# Reading substitutions in a minibinder against a Caulobacter Hint domain-containing protein

Target sequence: MLANGTQIAISATETKSIEDLRAGDTIWAAGLGRDWKAATVQFSSGTGPDSAFQAVQCILDGGRELICVRRQKLLTTRGLLSTENIWPGDKLIQADGQTVQIVALALGTSTRGEHAVATSTRPTSNPEGHLIVAQGVIVADYMLSVGSWSAHQEAPVS

Starting binder: SLKPFNPEDADKYFVIRLFPKDPKEFLKNTKFPLYSKKNPNKGSVKISFDEEDAKIEEEDGIVTIYIPDEHIKN

Structure prediction before any mutation:
């Protein structure tokens, strides 16, 4: 879940606020190889505006922000990690593969509301097609963010 | 070792973790995103506080500042 107003890439050059993305809309998605292409939003859900939630504010070098829940997975130089396991000094990976350092993390209550989107309707542990661009940095979509927990509930590995 | 944020702290505090070792100078020169139940606007606000009104902890070079909501200025 990301705060309402978070700018999500829908192409190489365009963004849309996350709360304005609906099932059937275009989203810019990739895997770990940054193979960006148009994909379809398969899941979209949120609280609407003026809804309180517990948020982490990630403040990036240069002043850019990303506001999300503690369990939101972000792509870092240490891997794809939940925000609660990310520290100041860690580096996020941008859509072009360059890094940006986290200079501060803040915990509090946001009243912006929150929203989730994904390129599938089921949780997954596979990042292919489930990495998206939020505020210019690579993050997991909703189904990948919850997927490590749900992977323990999936059928046995074949 | 550093621990994840305690989610109950968000009920009373704005909690900030910083990598710079001079948190007073960092906060003085930094605007934070809006973080208020009373103002849903997306504008950034400058957060200021008196050090005597905040709890400050340091572990492994990371400074954690707990600012009571009533002491946040702006």
């Amino acid at each position: 879940m990301l705060a309402n107003g978070t700018q999500i890439a829908i192409s190489a050059t365009e963004t849309k606020s996350i709360e304005d993305l609906r099932a059937g809309d275009t989203i810019w998605a990739a895997g770990l190889g940054r193979d960006w292409k148009a994909a379809t939003v398969q899941f979209s859900s949120g609280t609407g505006p003026d809804s309180a939630f517990q948020a982490v504010q990630c403040i990036l070098d240069g002043g850019r922000e990303l506001i999300c829940v503690r369990r939101q997975k972000l792509l870092t130089t240490r891997g794809l990690l939940s925000t609660e396991n990310i520290w100041p000094g860690d580096k996020l990976i941008q859509a072009d593969g360059q890094t940006v350092q986290i200079v501060a993390l803040a915990l509090g209550t946001s009243t912006r509301g929150e929203h989730a989107v994904a390129t599938s309707t089921r949780p997954t542990s596979n990042p292919e097609g489930h990495l998206i661009v939020a505020q210019g940095v690579i993050v997991a979509d909703y189904m990948l963010s919850v997927g490590s927990w749900s992977a323990h509930q999936e059928a046995p590995v074949s | 070792s550093l621990k994840p944020f305690n989610p109950e702290d968000a009920d009373k505090y704005f909690v900030i973790r910083l990598f710079p070792k001079d948190p007073k100078e960092f906060l003085k020169n930094t605007k934070f995103p809006l973080y208020s139940k009373k103002n849903p606007n997306k504008g950034s606000v400058k957060i200021s506080f008196d050090e005597e009104d905040a709890k400050i902890e340091e572990e492994d070079g990371i400074v954690t500042i707990y600012i009571p909501d009533e002491h946040i200025k702006n």

All structures and binding effects described here come from computer prediction, not laboratory measurement.

## 1. Y35S+E51V

Should Y35S+E51V bind the target worse than the baseline, here the starting binder?

Yes, it is predicted to bind worse and is dropped. The binder's loop residue Tyr35 rests against target Gly108 and Thr109, while Glu51 has no lasting contact. The variant cannot be placed reliably, so neither substitution can be singled out.

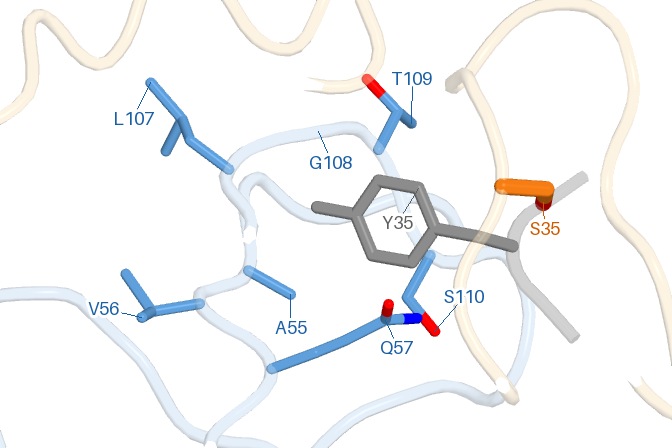
Y35S laid onto the earlier pose near target Gly108 and Thr109, with the old side chain gray, the new one orange and target residues blue. The close-ups each come from a single predicted structure, whose polar contacts are dashed; some don't hold up in repeat predictions, and the text doesn't count them.

## 2. F14L+P23A

Which way does binding move with F14L+P23A?

Sharply upward in the prediction, and this design becomes the baseline. In the binder's first strand, Phe14 lies against target Ala106, whereas Leu14 only grazes Ala106 and Leu107. Binder Ala10 gains a backbone hydrogen bond to target Thr109, though Arg17 leaves target Trp87. The smaller leucine may let the binder settle closer, but Ala23, away from the interface, could also help by suiting its helix.

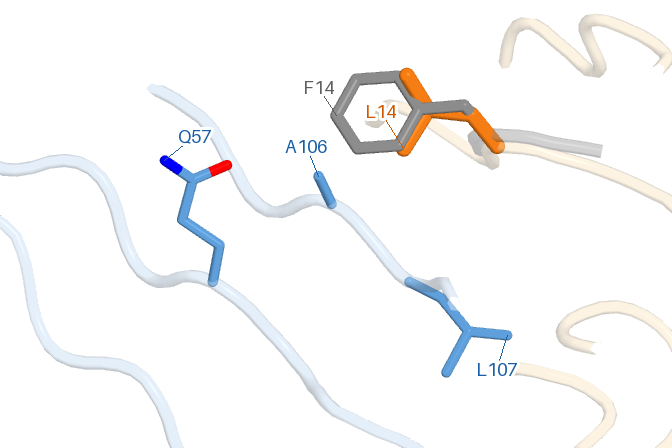
F14L beside target Gln57, Ala106 and Leu107.

## 3. Y13P+N41K

Does Y13P+N41K make the binder bind better?

No, predicted binding is far worse, and the baseline stays. Binder Tyr13 brushes target Leu107 and Gly108, and loop residue Asn41 makes a backbone hydrogen bond to target Thr111. The variant has no dependable pose. Proline may distort the strand at position 13, although the lysine could contribute.

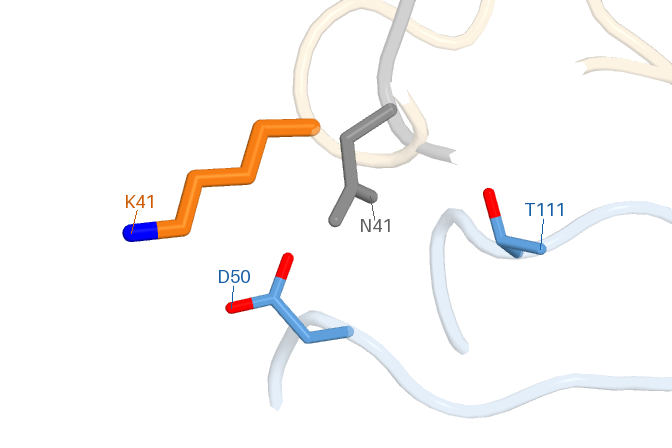
N41K near target Asp50 and Thr111.

## 4. K3R+P4E

Is K3R+P4E expected to bind worse than the baseline?

Yes, far worse, so it is set aside. Binder position 3 skims target Trp87 with either side chain. Loop residue Pro4 sits against target Glu84 and Trp87, but Glu4 hardly reaches Glu84 and Asn85. Lost packing and repulsion between the glutamates are plausible causes, though K3R is not cleared.

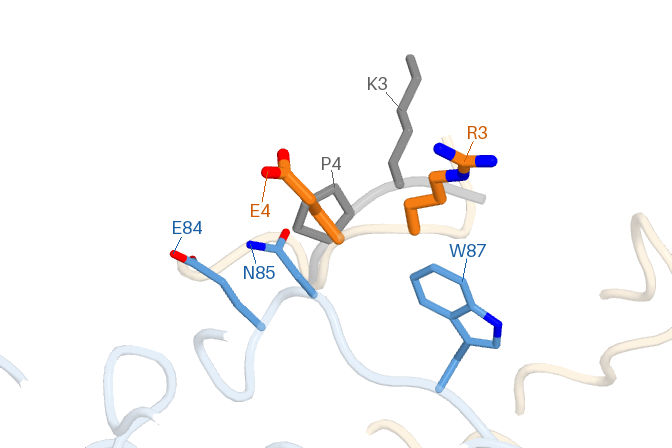
P4E and K3R beside target Glu84, Asn85 and Trp87.

## 5. K3R+V15I

In which direction does K3R+V15I shift binding?

Steeply downward in the model, so neither substitution is kept. Binder Ile15 retains the valine's packing and backbone pairing with target Leu107. Elsewhere, binder Arg17 and Leu34 gain contacts, but Ala10 loses target Gly108 and Thr109. The extra bulk may shift the strand, yet K3R appears in this setback and the previous one.

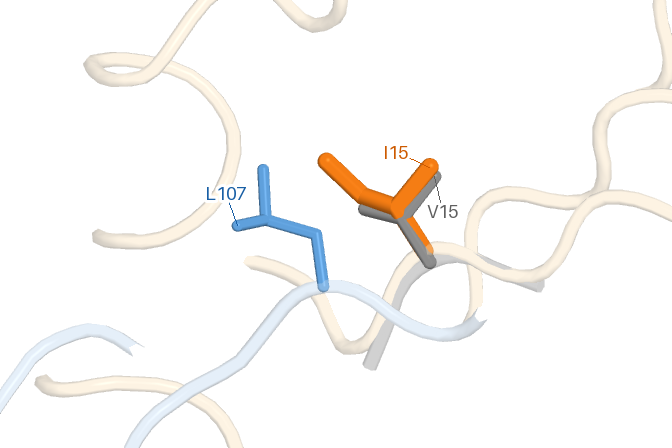
V15I beside target Leu107.

## 6. D9Q+R17L

Does D9Q+R17L improve binding?

No, it is predicted to bind much worse and is discarded. Binder Leu17 keeps the arginine's contact with target Pro88 and its strand pairing with Leu105, and adds Trp87. In the first helix, Gln9 loses the aspartate's faint touch on target Leu107. Binder Pro4 and Ala10 also lose contacts, suggesting a shift that the added hydrophobic contact cannot offset.

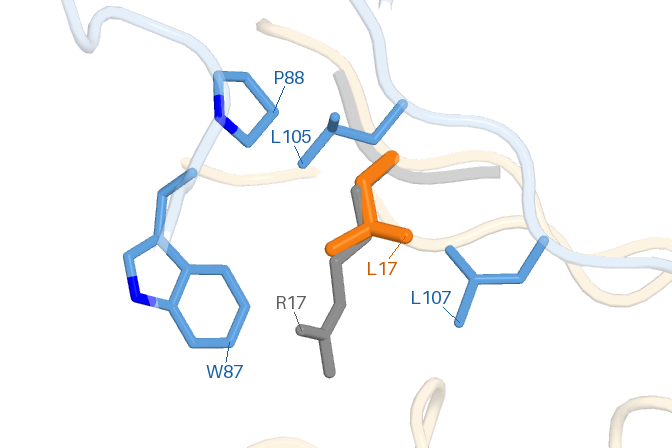
R17L among target Trp87, Pro88, Leu105 and Leu107.

## 7. V15P+L34K

Should V15P+L34K bind worse than the baseline?

Yes, far worse by prediction, and the baseline stands. Binder Val15 pairs with the backbone of target Leu107, and proline lacks the amide hydrogen used in such pairing. Lysine brings a charge where the binder's loop residue Leu34 covers target Ala106, Leu107, Gly108 and Ser110. Either could explain why no convincing pose emerges.

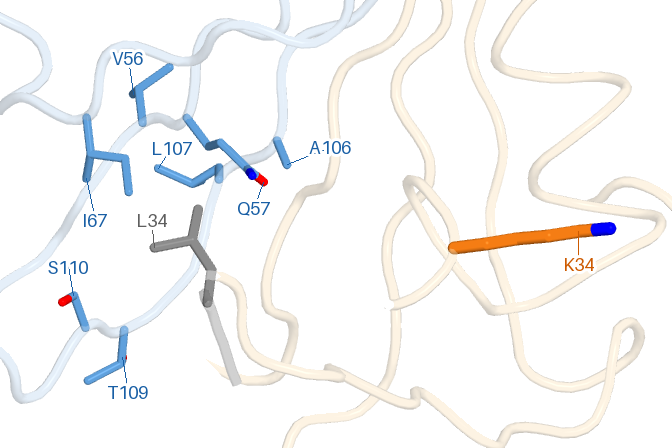
L34K laid onto the earlier pose near target Gln57, Ala106, Leu107 and Ser110.

## 8. P4R+F26M

What change in binding follows from P4R+F26M?

Essentially none is predicted, and the baseline is retained. Binder Arg4 stays against target Glu84 and trades Trp87 for a hydrogen bond to Asn85. In the second helix, Met26 gives up the phenylalanine's hold on target Ile59, Val103 and Ala104. A gain may cancel a loss, or both may matter little.

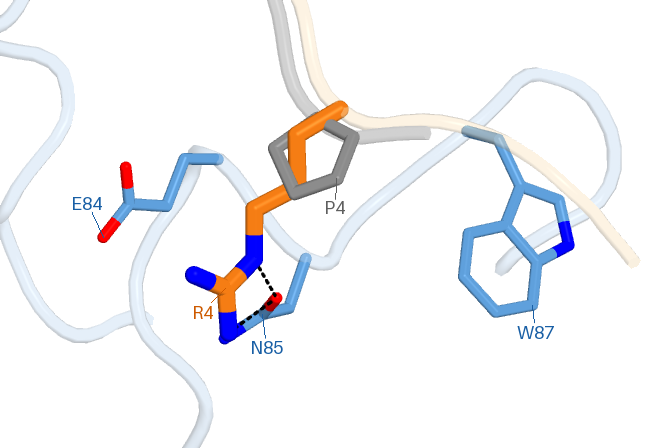
P4R beside target Glu84, Asn85 and Trp87.

## 9. L14A+R17K

Is binding better with L14A+R17K?

No, it is modelled as far worse, and the design is dropped. Binder Lys17 preserves the contacts with target Pro88 and Leu105, while Ala14 loses only a light touch on target Ala106. These small differences do not explain so large a fall.

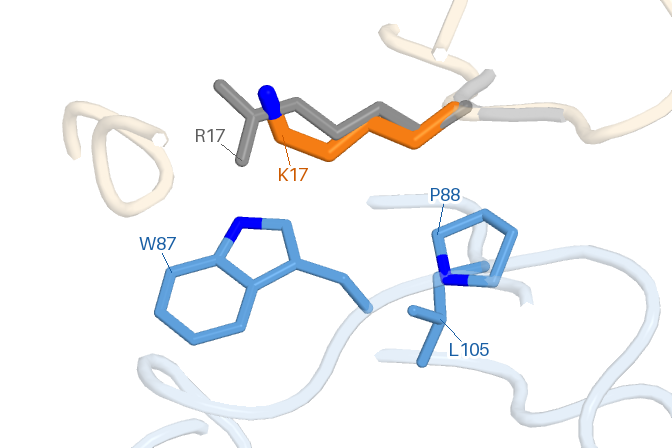
R17K beside target Trp87, Pro88 and Leu105.

## 10. A10L+L14Y

Would A10L+L14Y bind worse than the baseline?

Yes, a large loss is predicted, so it goes no further. Binder Tyr14 makes fuller contact with target Ala106 through Gly108, but Leu10, in the first helix, loses the alanine's contacts with target Gly108 and Thr109. Binder Pro4, Phe5 and Pro7 shed contacts too. Together, the larger side chains may push the helix out of place.

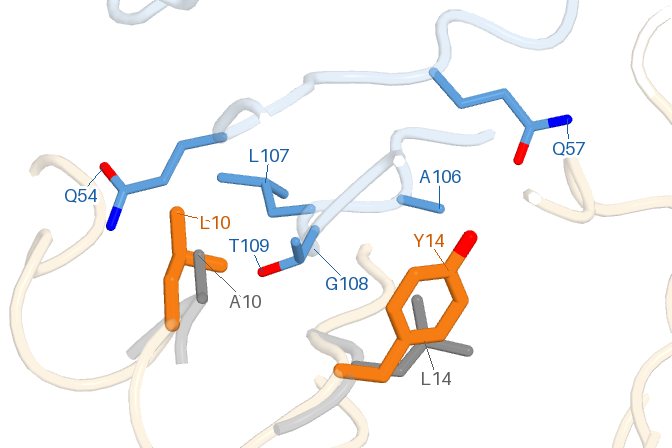
A10L and L14Y near target Gln54, Ala106, Leu107, Gly108 and Thr109.

## 11. P7D+L34D

Which way does P7D+L34D move binding?

Downward in the prediction, leaving the baseline in place. In the first helix, binder Pro7 touches target Arg70 and makes a backbone hydrogen bond to Gln54. Asp7 still bonds to Gln54 and forms a salt bridge with Arg70, while binder Phe5 gains backbone bonds. Asp34, however, abandons all the leucine's contacts, and that loss probably outweighs the polar gains.

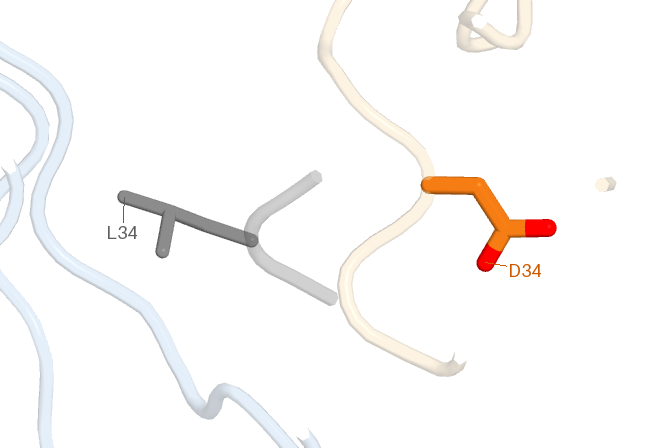
L34D with the old binder laid onto the new pose and no target residue close enough to draw.

## 12. L14M+R17M

Does L14M+R17M strengthen binding?

No, computed binding falls a long way, and both substitutions are dropped. Binder Met17 keeps the backbone pairing and extends its packing from target Pro88 to Trp87 and Leu105. Met14 only brushes target Leu107, and binder Pro4 leaves target Glu84. The contacts give no clear reason for a fall this large.

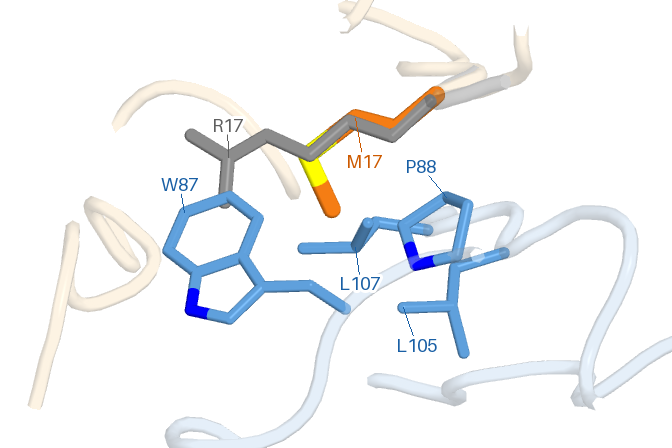
R17M among target Trp87, Pro88, Leu105 and Leu107.

## 13. V15E+F19M

Should V15E+F19M bind worse than the baseline?

Yes, it is expected to bind worse and is not kept. Binder Met19, in a loop, covers target Pro88 and Gly89 as the phenylalanine does. Glu15 keeps its backbone bond to target Leu107 but stops packing against it, and binder Pro4 and Phe5 lose contacts. A charged side chain probably suits this hydrophobic spot poorly.

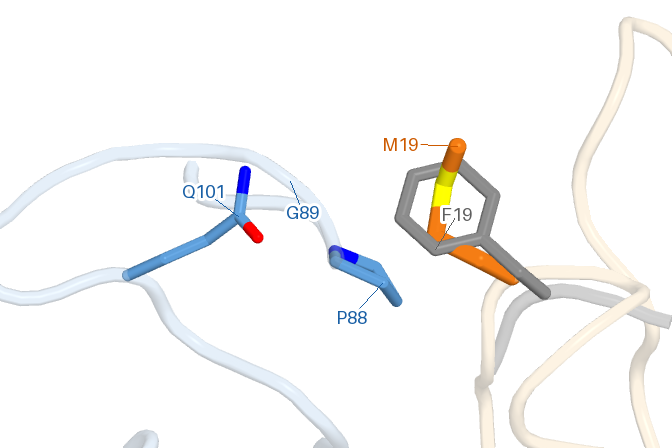
F19M beside target Pro88, Gly89 and Gln101.

## 14. Y35S+S36P

In which direction does binding go with Y35S+S36P?

Upward in the prediction, making this the new baseline. Binder Ser35 keeps the tyrosine's backbone pairing with target Thr109. Pro36 now grazes that threonine and Leu34 settles against it, while Ala10 loses its bond there. Proline may stiffen the loop in a useful shape, though the credit belongs to the pair. Y35S also appears in design 1, so its setback there is no general verdict on serine.

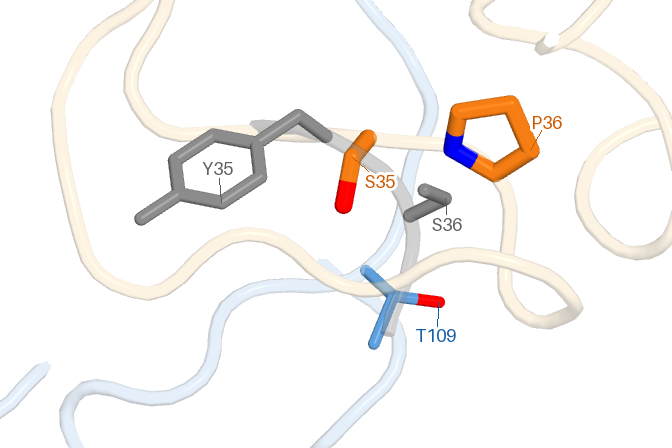
Y35S and S36P beside target Thr109.

## 15. L14F+R17S

Does L14F+R17S give better binding?

No, it is predicted to be far worse, and the baseline holds. Binder position 14 regains its bulky ring, and serine is probably too short to cover target Trp87 and Pro88 as Arg17 does. With no trustworthy pose, the two effects cannot be separated.

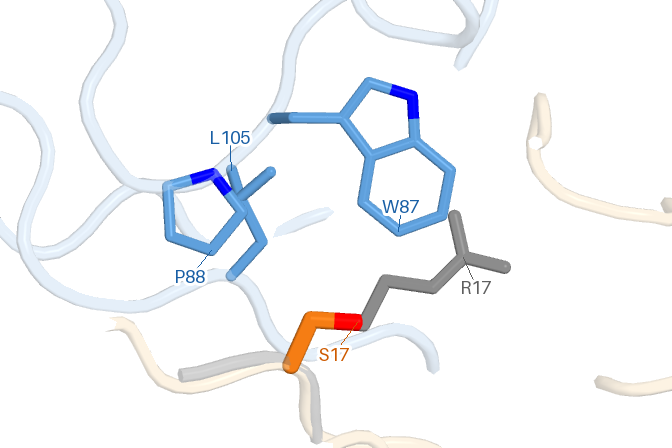
R17S near target Trp87, Pro88 and Leu105.

## 16. K37A+S44P

Is K37A+S44P likely to bind worse than the baseline?

No, predicted binding is about the same, and the baseline is unchanged. Binder position 37 skims target Thr109 either way, and position 44 stays clear of the target. Both loop positions appear peripheral, and binder Pro33 loses target Arg112 at no evident cost.

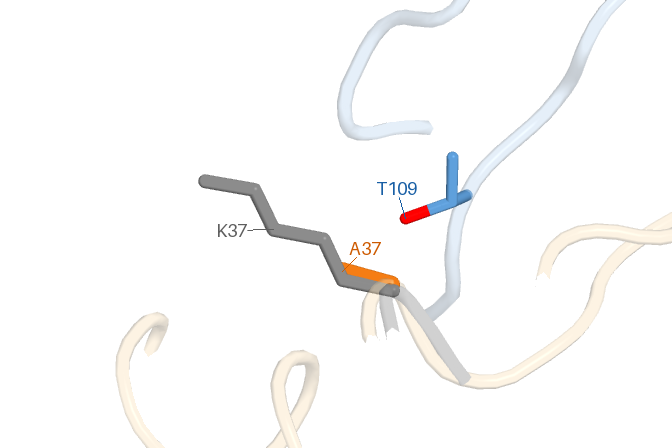
K37A beside target Thr109.

## 17. N6D+Y13G

How does binding change with N6D+Y13G?

It drops steeply in the model, so the design is discarded. Binder Asp6 grazes target Leu107 just as the asparagine does, and Gly13 loses only a similarly faint contact. The contacts do not explain the drop. Glycine, like proline in design 3, may destabilize the strand.

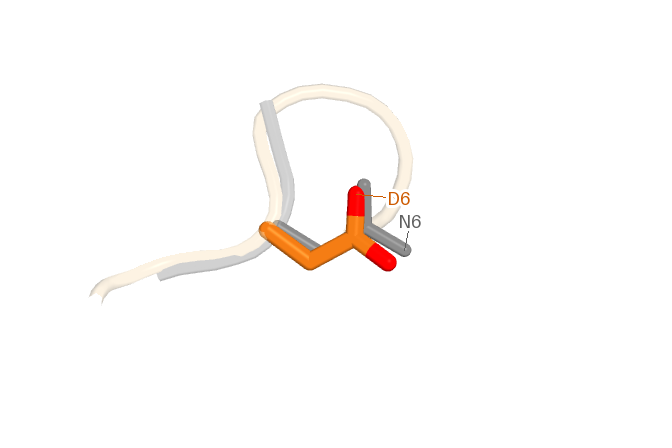
N6D, with no target residue close enough to draw.

## 18. S35T+I62L

Does S35T+I62L make the binder bind better?

No, predicted binding stays about level, and the baseline remains. Binder Thr35 preserves the backbone pairing with target Thr109. In the third strand, Leu62 adds target Trp87 to the isoleucine's contact with Pro88. Binder Lys37 gains a backbone bond to target Thr109 while Phe5 loses target Val56, so these conservative changes seem to balance out.

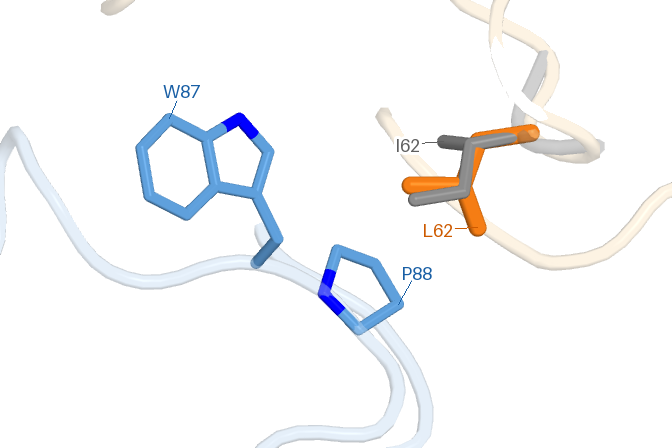
I62L beside target Trp87 and Pro88.

## What the predictions favor

The best design overall is design 14, carrying F14L+P23A+Y35S+S36P. It is predicted to bind far better than the starting binder, with a confidently modelled interface.

Final binder: SLKPFNPEDADKYLVIRLFPKDAKEFLKNTKFPLSPKKNPNKGSVKISFDEEDAKIEEEDGIVTIYIPDEHIKN

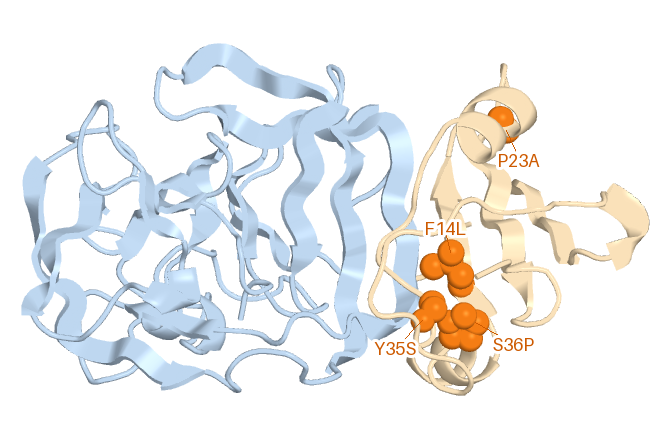
The final complex, with the target pale blue, the binder pale orange and side chains that differ from the start as orange spheres.

The predictions favor backbone pairing along the target's Leu105 to Thr109 stretch: binder Arg17 with Leu105, Val15 with Leu107, and Ser35 with Thr109. Hydrophobic side chains surround these bonds. Binder Phe5 covers target Val56, Leu105 and Leu107, Phe26 and Phe32 meet Ile59, and Phe19 and Ile62 meet Pro88. Binder Leu34 spreads from target Ala55 and Gln57 across to Ser110.

Because substitutions come in pairs, individual preferences remain inferences. On the binder, the predictions favor a small Ala10, medium-sized hydrophobic Leu14, Val15 and Leu34, and a serine or threonine at 35 followed by proline. Arg17 is worth keeping, since every design replacing it fares far worse, even when contacts increase. Positions 37, 44 and 62 appear more tolerant.

The changes to avoid are proline or glycine in the binder's first strand, charge at 15 or 34, added bulk at 10 and 14 together, and probably arginine at 3 or an acidic residue at 4, facing target Glu84.